Minibinder design against a DUF3630 domain-containing protein from Idiomarinaceae

Target sequence: MADTTIVLNHLPNDEAELDDWASEIVNAIGASVRETEVAADQYCWRLSINHQHWLLNYSAICESAWLQPLESSPAEVVEKLRCKGYLG

Starting binder: SGERLRREGYRILERLVEAAGDRELARRFARAAMEILDLAIRRESRFGKEMLMSSLRPFGVLDPATKGAADEFVRLLERA

Predicted complex (target, then binder):
């Protein structure tokens, strides 16, 4: 069971920049987007990284963003995010 | 069933809002959570369920008073 949540320190300025913001993170960690969903100002992208699935989330309500592994092995993703300055 | 899951989810979210340090934010979150739950049920969507669980855990960190209810909702979804 994967339960590690990675809180991101860079947020989109508004919903108009959301796709660009998400693309930057996706590219930074070498992911591909498999599914997207928007409901009630919550935005979710299901990502594939090295055959493992992750969720990238943005909540306009909570003014926060996070990555959640659906499986184990977060270390490579954490290092890529750290190198790009997304972790505090 | 979907109706039972909606009813149980709603009751947990009422307790979440009741416990919250910022009740206005918690009410907005609770409404969003019920919309995502409805989407997950209508579409029989594993992704919708995972999206909702992924949102609940960080909310319990953001507002620690809600953590008990948020975790309870996550456990409800894991059983569904």
């Amino acid at each position: 069971m994967a339960d590690t949540t990675i809180v991101l320190n860079h947020l989109p300025n508004d919903e108009a920049e959301l796709d660009d913001w998400a693309s930057e993170i996706v590219n930074a960690i070498g992911a591909s987007v498999r599914e997207t969903e928007v409901a009630a100002d919550q935005y979710c992208w299901r990502l594939s990284i090295n055959h493992q699935h992750w969720l990238l989330n943005y909540s306009a309500i909570c003014e926060s963003a996070w990555l959640q592994p659906l499986e184990s092995s977060p270390a490579e993703v954490v290092e890529k995010l750290r190198c790009k300055g997304y972790l505090g | 069933s979907g109706e039972r899951l909606r009813r149980e989810g709603y009751r947990i979210l009422e307790r979440l809002v009741e416990a919250a340090g910022d009740r206005e934010l918690a009410r907005r979150f609770a409404r969003a959570a019920m919309e995502i739950l409805d989407l997950a049920i209508r579409r029989e969507s594993r992704f919708g369920k995972e999206m909702l669980m992924s949102s609940l855990r960080p909310f319990g960190v953001l507002d620690p008073a809600t953590k008990g209810a948020a975790d309870e909702f996550v456990r409800l979804l894991e059983r569904a």

All structures and effects described here are unverified predictions from a structural model, not measurements.

Mutant 1. Leu25→Phe altered a residue in the binder's second helix that packed against Ile61, in a target loop. When it was introduced, predicted binding weakened relative to the starting design, which remained the reference, the best design so far. The mutant could not be placed reliably on the target. A rigid aromatic ring may have fitted this contact less well than leucine.

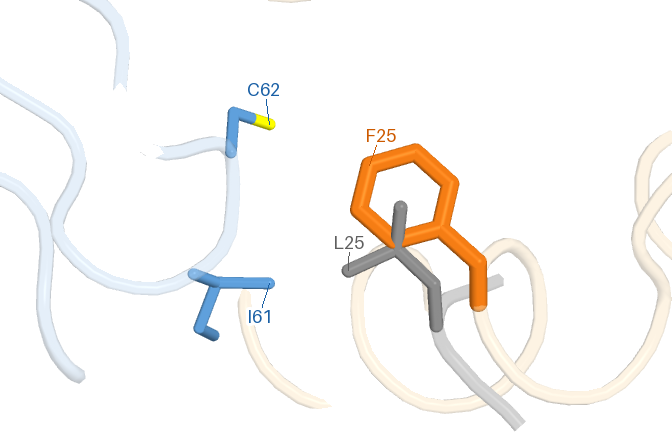
Leu25→Phe beside target Ile61 and Cys62, with the old side chain in gray, the new one in orange and target residues in blue. The close-ups each come from a single predicted structure, whose polar contacts are dashed; the text counts only contacts that most of the models share.

Mutant 2. Met51→Thr changed a third-helix residue that lay against the target's strands at Glu37, Gln42 and Cys44. With threonine present, the binder's modelled hold loosened sharply, and no dependable binding arrangement emerged. A short, polar side chain probably could not cover the surface that methionine reached.

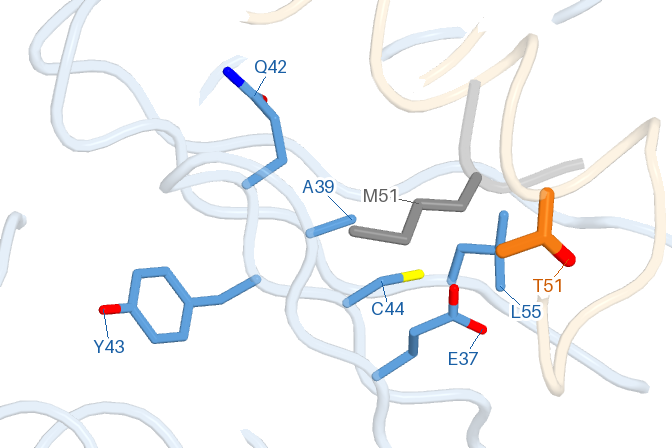
Met51→Thr with target Glu37, Ala39, Gln42, Tyr43, Cys44 and Leu55.

Mutant 3. Ala32→Leu enlarged a second-helix residue that only grazed target Ala40, Gln42 and Ile61. Predicted binding came out far weaker than for the reference, and the binder's position was uncertain. The light contact made by alanine may have marked a tight gap with no room for leucine.

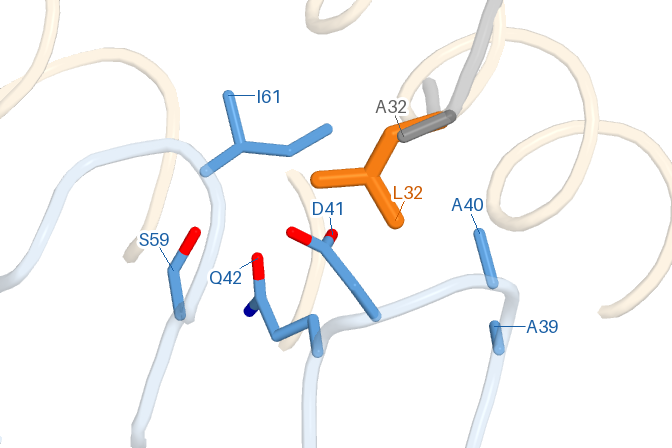
Ala32→Leu near target Ala39, Ala40, Asp41, Gln42 and Ile61.

Mutant 4. Ser54→Asn replaced a third-helix serine that hydrogen-bonded to target Asn57 and Trp66, with a backbone hydrogen bond to Trp66 as well. On assessment, the mutant underperformed the reference in predicted binding and gave no trustworthy complex. Asparagine can also hydrogen-bond, but its larger amide probably missed the geometry available to a small hydroxyl.

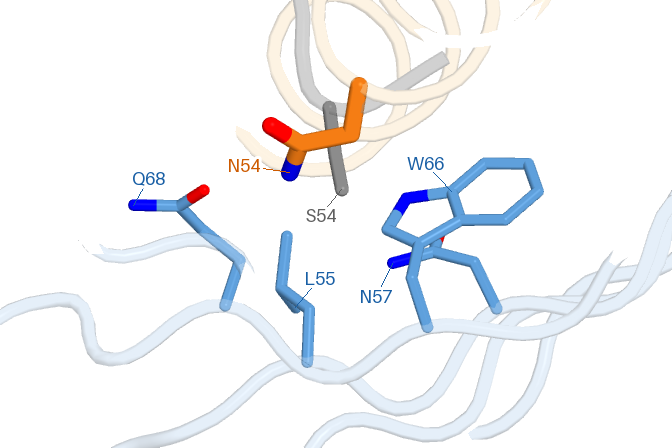
Ser54→Asn with target Leu55, Asn57, Trp66 and Gln68.

Mutant 5. Leu25→Glu put an acidic group where leucine had rested on target Ile61. With this modification, computed affinity fell steeply, leaving the binding mode unresolved. A carboxylate pressed against isoleucine would give up water without gaining a polar partner, a likely source of the penalty.

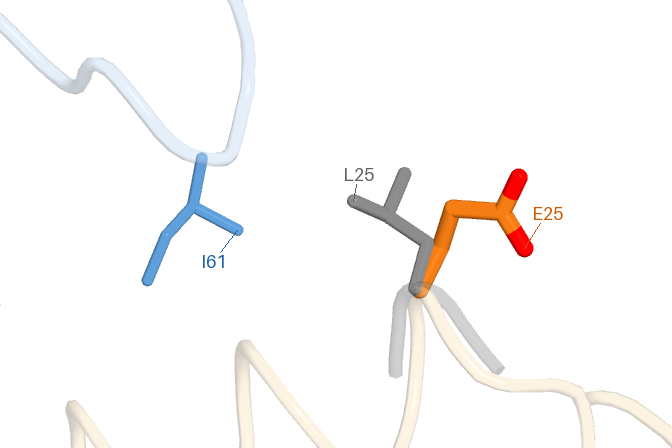
Leu25→Glu beside target Ile61, with the mutant laid onto the earlier design's pose.

Mutant 6. Met51→Gln replaced the methionine lying on target Glu37, Gln42 and Cys44 with a polar residue of similar length. Once it was introduced, predicted binding weakened greatly, and the model found no convincing placement. Reach alone was evidently insufficient, which suggested that methionine's nonpolar character mattered too.

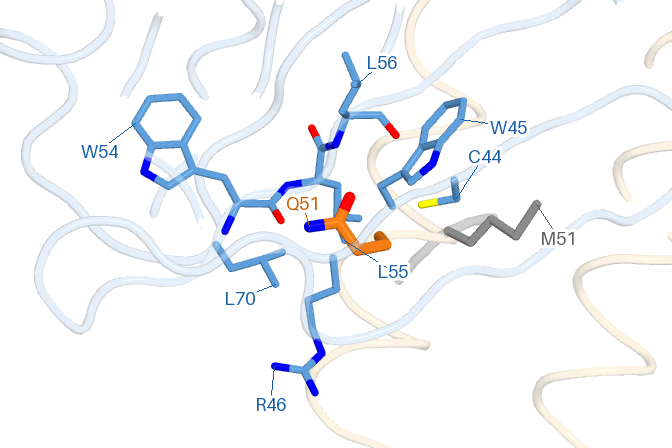
Met51→Gln, laid onto the earlier design's pose, with nearby target residues including Cys44, Arg46, Leu55 and Leu70.

Mutant 7. Met51→Phe offered an aromatic ring to the same target patch of Glu37, Gln42 and Cys44. With the ring present, the predicted hold loosened, though less than with threonine or glutamine. Again the complex was uncertain. Phenylalanine kept the nonpolar character but may have been too broad and rigid for the site.

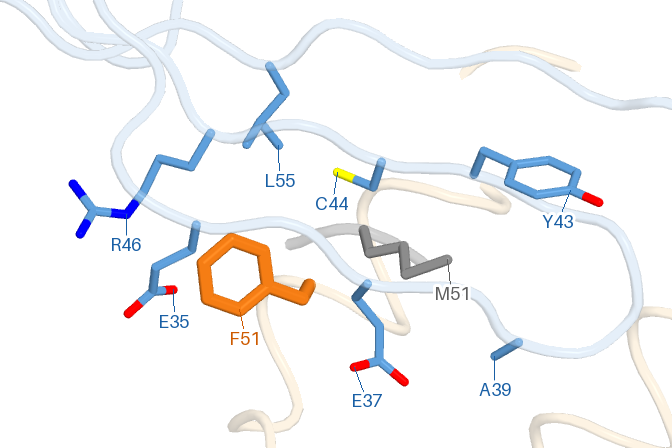
Met51→Phe among target Glu35, Glu37, Ala39, Cys44, Arg46 and Leu55.

Mutant 8. Gly60→Ala added a methyl group at a third-helix position that had no consistent contact with the target. Predicted binding came out stronger, and this mutant became the reference. Ala60 made no steady contact either, but binder Phe29 now packed on target Cys62, while binder Met51 gained packing on target Ala39 and a backbone hydrogen bond to Gln42. Alanine favors a helix more than glycine does, so it may have steadied the binding surface indirectly.

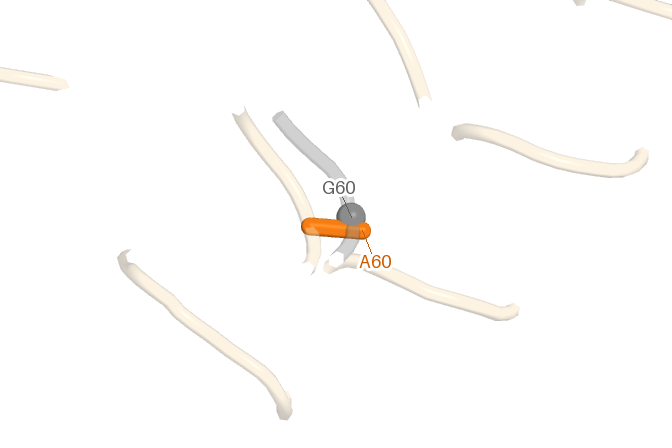
Gly60→Ala, with no target residue close enough to be drawn.

Mutant 9. Ser55→Lys, made on the Ala60 reference, lengthened a third-helix residue that packed against target Trp66. In the prediction, the mutant fell far short of the reference and had no well-defined position on the target. A long, charged side chain was probably hard to accommodate where serine had fitted.

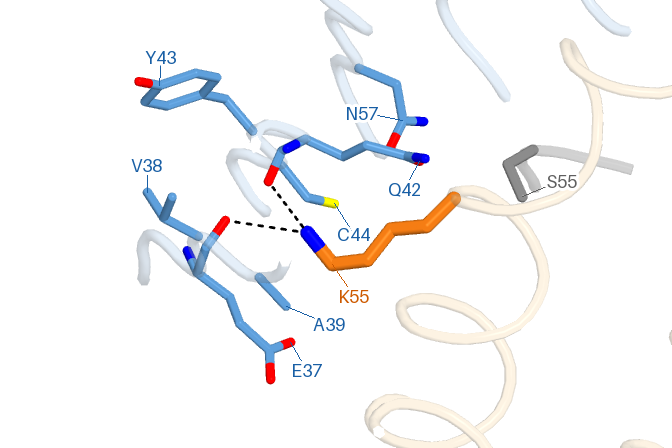
Ser55→Lys near target Glu37, Ala39, Gln42, Cys44 and Asn57.

Mutant 10. Leu39→Ala shortened a second-helix side chain that packed on target Glu37. Modified in this way, the binder lost predicted affinity. Ala39 kept no regular contact with the target, presumably because it could not reach the glutamate, whose methylene groups offer a packing surface despite the charged tip.

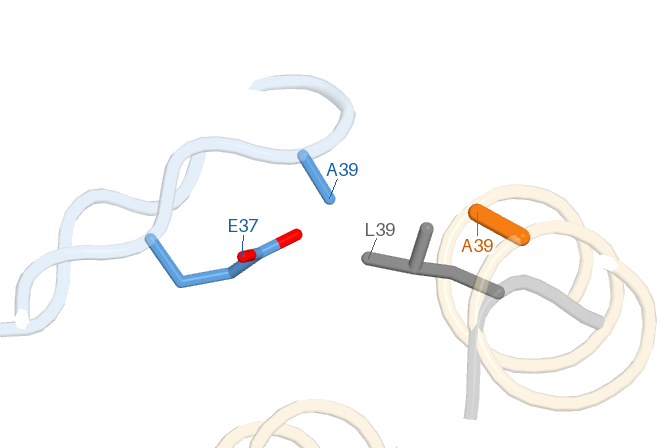
Leu39→Ala opposite target Glu37 and Ala39.

Mutant 11. Met51→Leu changed a residue that now packed on target Glu37, Ala39, Gln42 and Cys44 and made a backbone hydrogen bond to Gln42. When leucine was introduced, modelled binding weakened markedly, with no reliable placement. Since leucine is also hydrophobic, the results at this position together suggested a need for methionine's particular combination of a nonpolar surface and a flexible, unbranched chain.

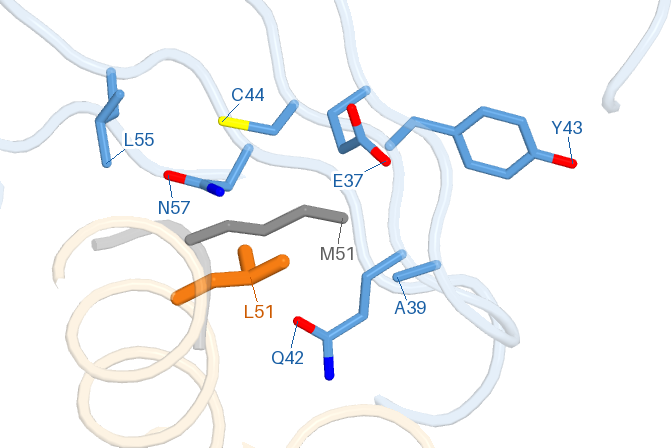
Met51→Leu with target Glu37, Ala39, Gln42, Cys44, Leu55 and Asn57.

Mutant 12. Arg28→Trp replaced a second-helix arginine that packed against target Ile61. With tryptophan present, the computed hold loosened severely, and the binder's orientation was left in doubt. Arginine can lay its flexible stem on a nonpolar residue while keeping its charge in water, an arrangement that a bulky indole probably could not reproduce.

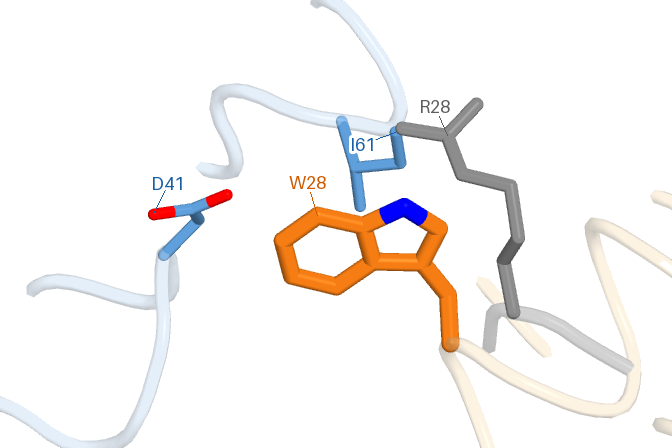
Arg28→Trp near target Asp41 and Ile61.

Mutant 13. Ala32→Ser added a hydroxyl to the binder alanine, which in this reference brushed target Ala40, Asp41 and Ile61. Predicted binding came out weaker than for the reference, even though Ser32 formed a hydrogen bond to target Asp41. The contacts alone did not explain the decline. The bond may not have repaid the cost of removing water from the hydroxyl, or serine's lower helix propensity may have counted against it.

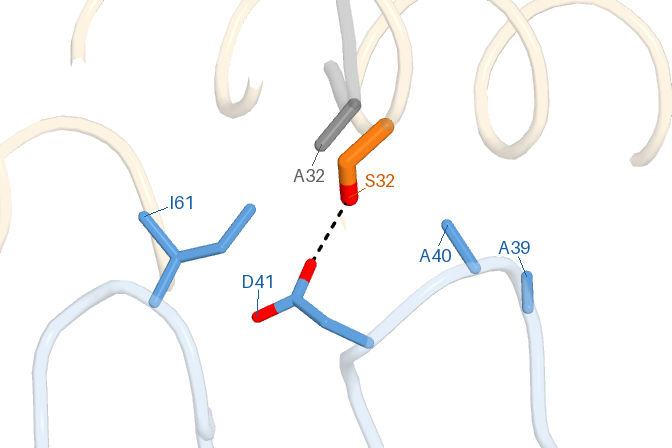
Ala32→Ser beside target Ala39, Ala40, Asp41 and Ile61.

Mutant 14. Leu25→Glu was tried again, now with Ala60 in the binder and the leucine still packed on target Ile61. On assessment, it greatly underperformed the reference in predicted binding and yielded no credible complex. The likely mismatch between a charge and a nonpolar partner persisted in this background.

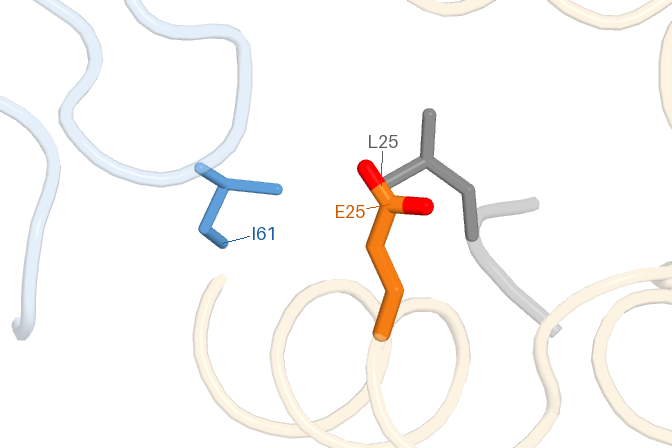
Leu25→Glu next to target Ile61.

Mutant 15. Val61→Ile slightly enlarged a residue in the binder's third helix that had no lasting target contact. With this modification, predicted affinity rose, and the mutant became the reference, carrying both Ala60 and Ile61. The new isoleucine just reached target Val7, and binder Pro58 gained packing on target Thr5, although binder Leu39 lost its contact with target Glu37. The extra carbon may have helped the helix settle against the loop near the target's N-terminus.

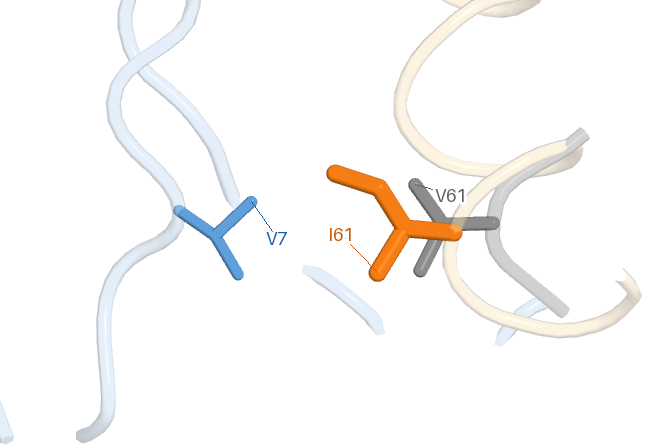
Binder Val61→Ile near target Val7.

Mutant 16. Ser55→Lys was repeated on the new reference, where the serine still lay against target Trp66. When it was introduced, predicted binding again weakened drastically, and no dependable arrangement was found. The repeat supported the inference that this position tolerated lysine's length or charge poorly, without distinguishing between the two.

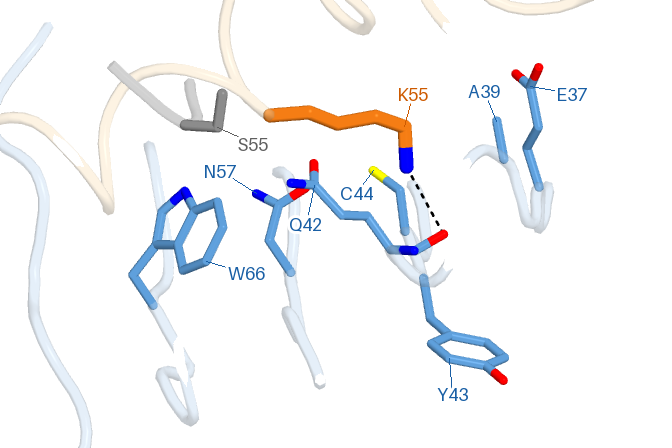
Ser55→Lys with target Glu37, Gln42, Cys44, Asn57 and Trp66.

Mutant 17. Pro58→Leu replaced a proline within the third helix that packed on target Thr5 and Trp66. With leucine present, the predicted hold tightened greatly, and this mutant became the reference. Leu58 packed on target Cys62, Ser64 and Trp66, binder Ile61 took up the contact with target Thr5, and binder Leu39 returned to target Glu37. Binder Phe29 and Ile36 lost their packing on target Cys62 and Ala40, respectively, and the backbone hydrogen bond between binder Ser54 and target Trp66 disappeared. Leucine probably helped both by filling the space beside the tryptophan and by restoring the backbone NH that proline lacks, allowing a more regular helix.

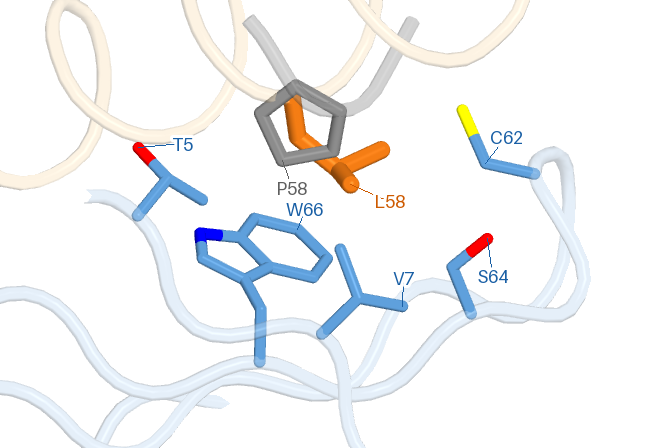
Pro58→Leu with target Thr5, Val7, Cys62, Ser64 and Trp66.

Mutant 18. Ser54→Ile removed the binder hydroxyl at a position that hydrogen-bonded to target Asn57 and Trp66 and packed on Gln68. Predicted binding came out far weaker than for the reference. Ile54 packed on target Thr5 and Trp66 but made no hydrogen bonds. Binder Phe29 gained packing on target Ile61 and Cys62, and binder Ile36 on target Ala40. However, binder Leu25 left target Ile61, and target Glu37 lost both its packing with binder Leu39 and its salt bridge with binder Arg43. The larger side chain seemed to have shifted the binder, which, together with the asparagine result, pointed to a site suited to a small hydroxyl.

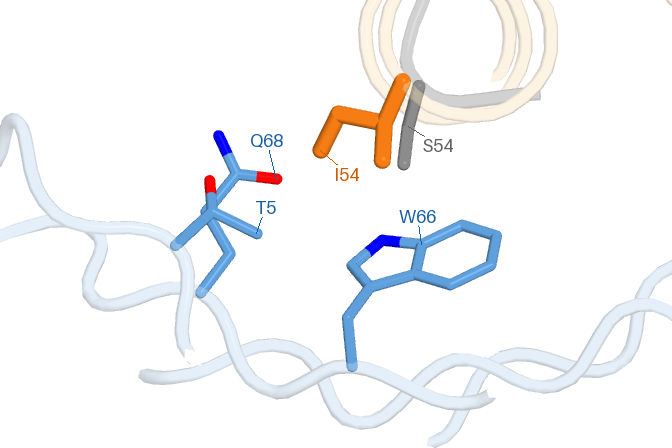
Ser54→Ile with target Thr5, Trp66 and Gln68, with the old binder laid onto the new pose.

The best design overall was mutant 17, carrying Gly60→Ala + Val61→Ile + Pro58→Leu. Its predicted binding was far better than that of the starting design, and its interface was modelled with confidence.

Final binder: SGERLRREGYRILERLVEAAGDRELARRFARAAMEILDLAIRRESRFGKEMLMSSLRLFAILDPATKGAADEFVRLLERA

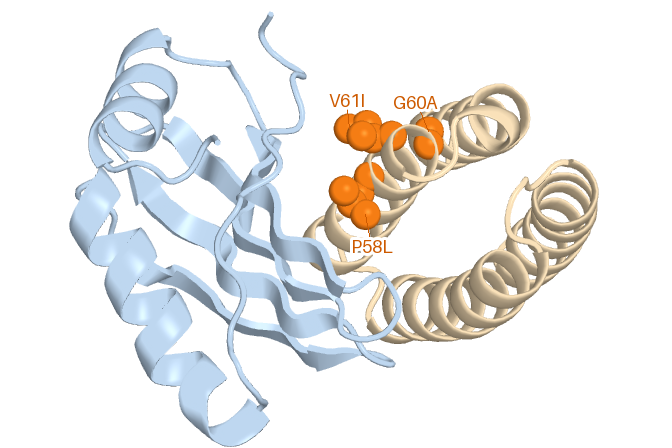
The whole final complex, with the target in pale blue, the binder in pale orange and the side chains that differ from the start as orange spheres.

For this target, the predictions favored a binder whose third helix lay closely against the strands. Binder Met51 supplied a flexible, nonpolar chain over target Glu37, Ala39, Gln42 and Cys44, and no substitute tried matched it. Binder Ser54 supplied a small hydrogen-bonding group for target Asn57 and Trp66. Binder Phe47 covered the target from Glu35 to Glu37 along with Cys44, Arg46 and Leu55, though it was never varied. Further along the helix, the predictions favored helix-friendly, nonpolar residues: Leu58 beside target Trp66, Ala60 in a supporting role, and Ile61 reaching target Thr5. Binder Phe59 and Leu62, also untested, packed on target Cys62.

On the second helix, the predictions favored keeping Leu25 and Arg28 against the target's Ile61, a small alanine at position 32, and Leu39 against target Glu37, which also formed a salt bridge with binder Arg43. They argued against a charge at binder position 25, aromatic rings at 25 or 28, a polar, branched or aromatic replacement at 51, larger side chains at 32 and 54, lysine at 55, and proline or glycine at 58 and 60, respectively.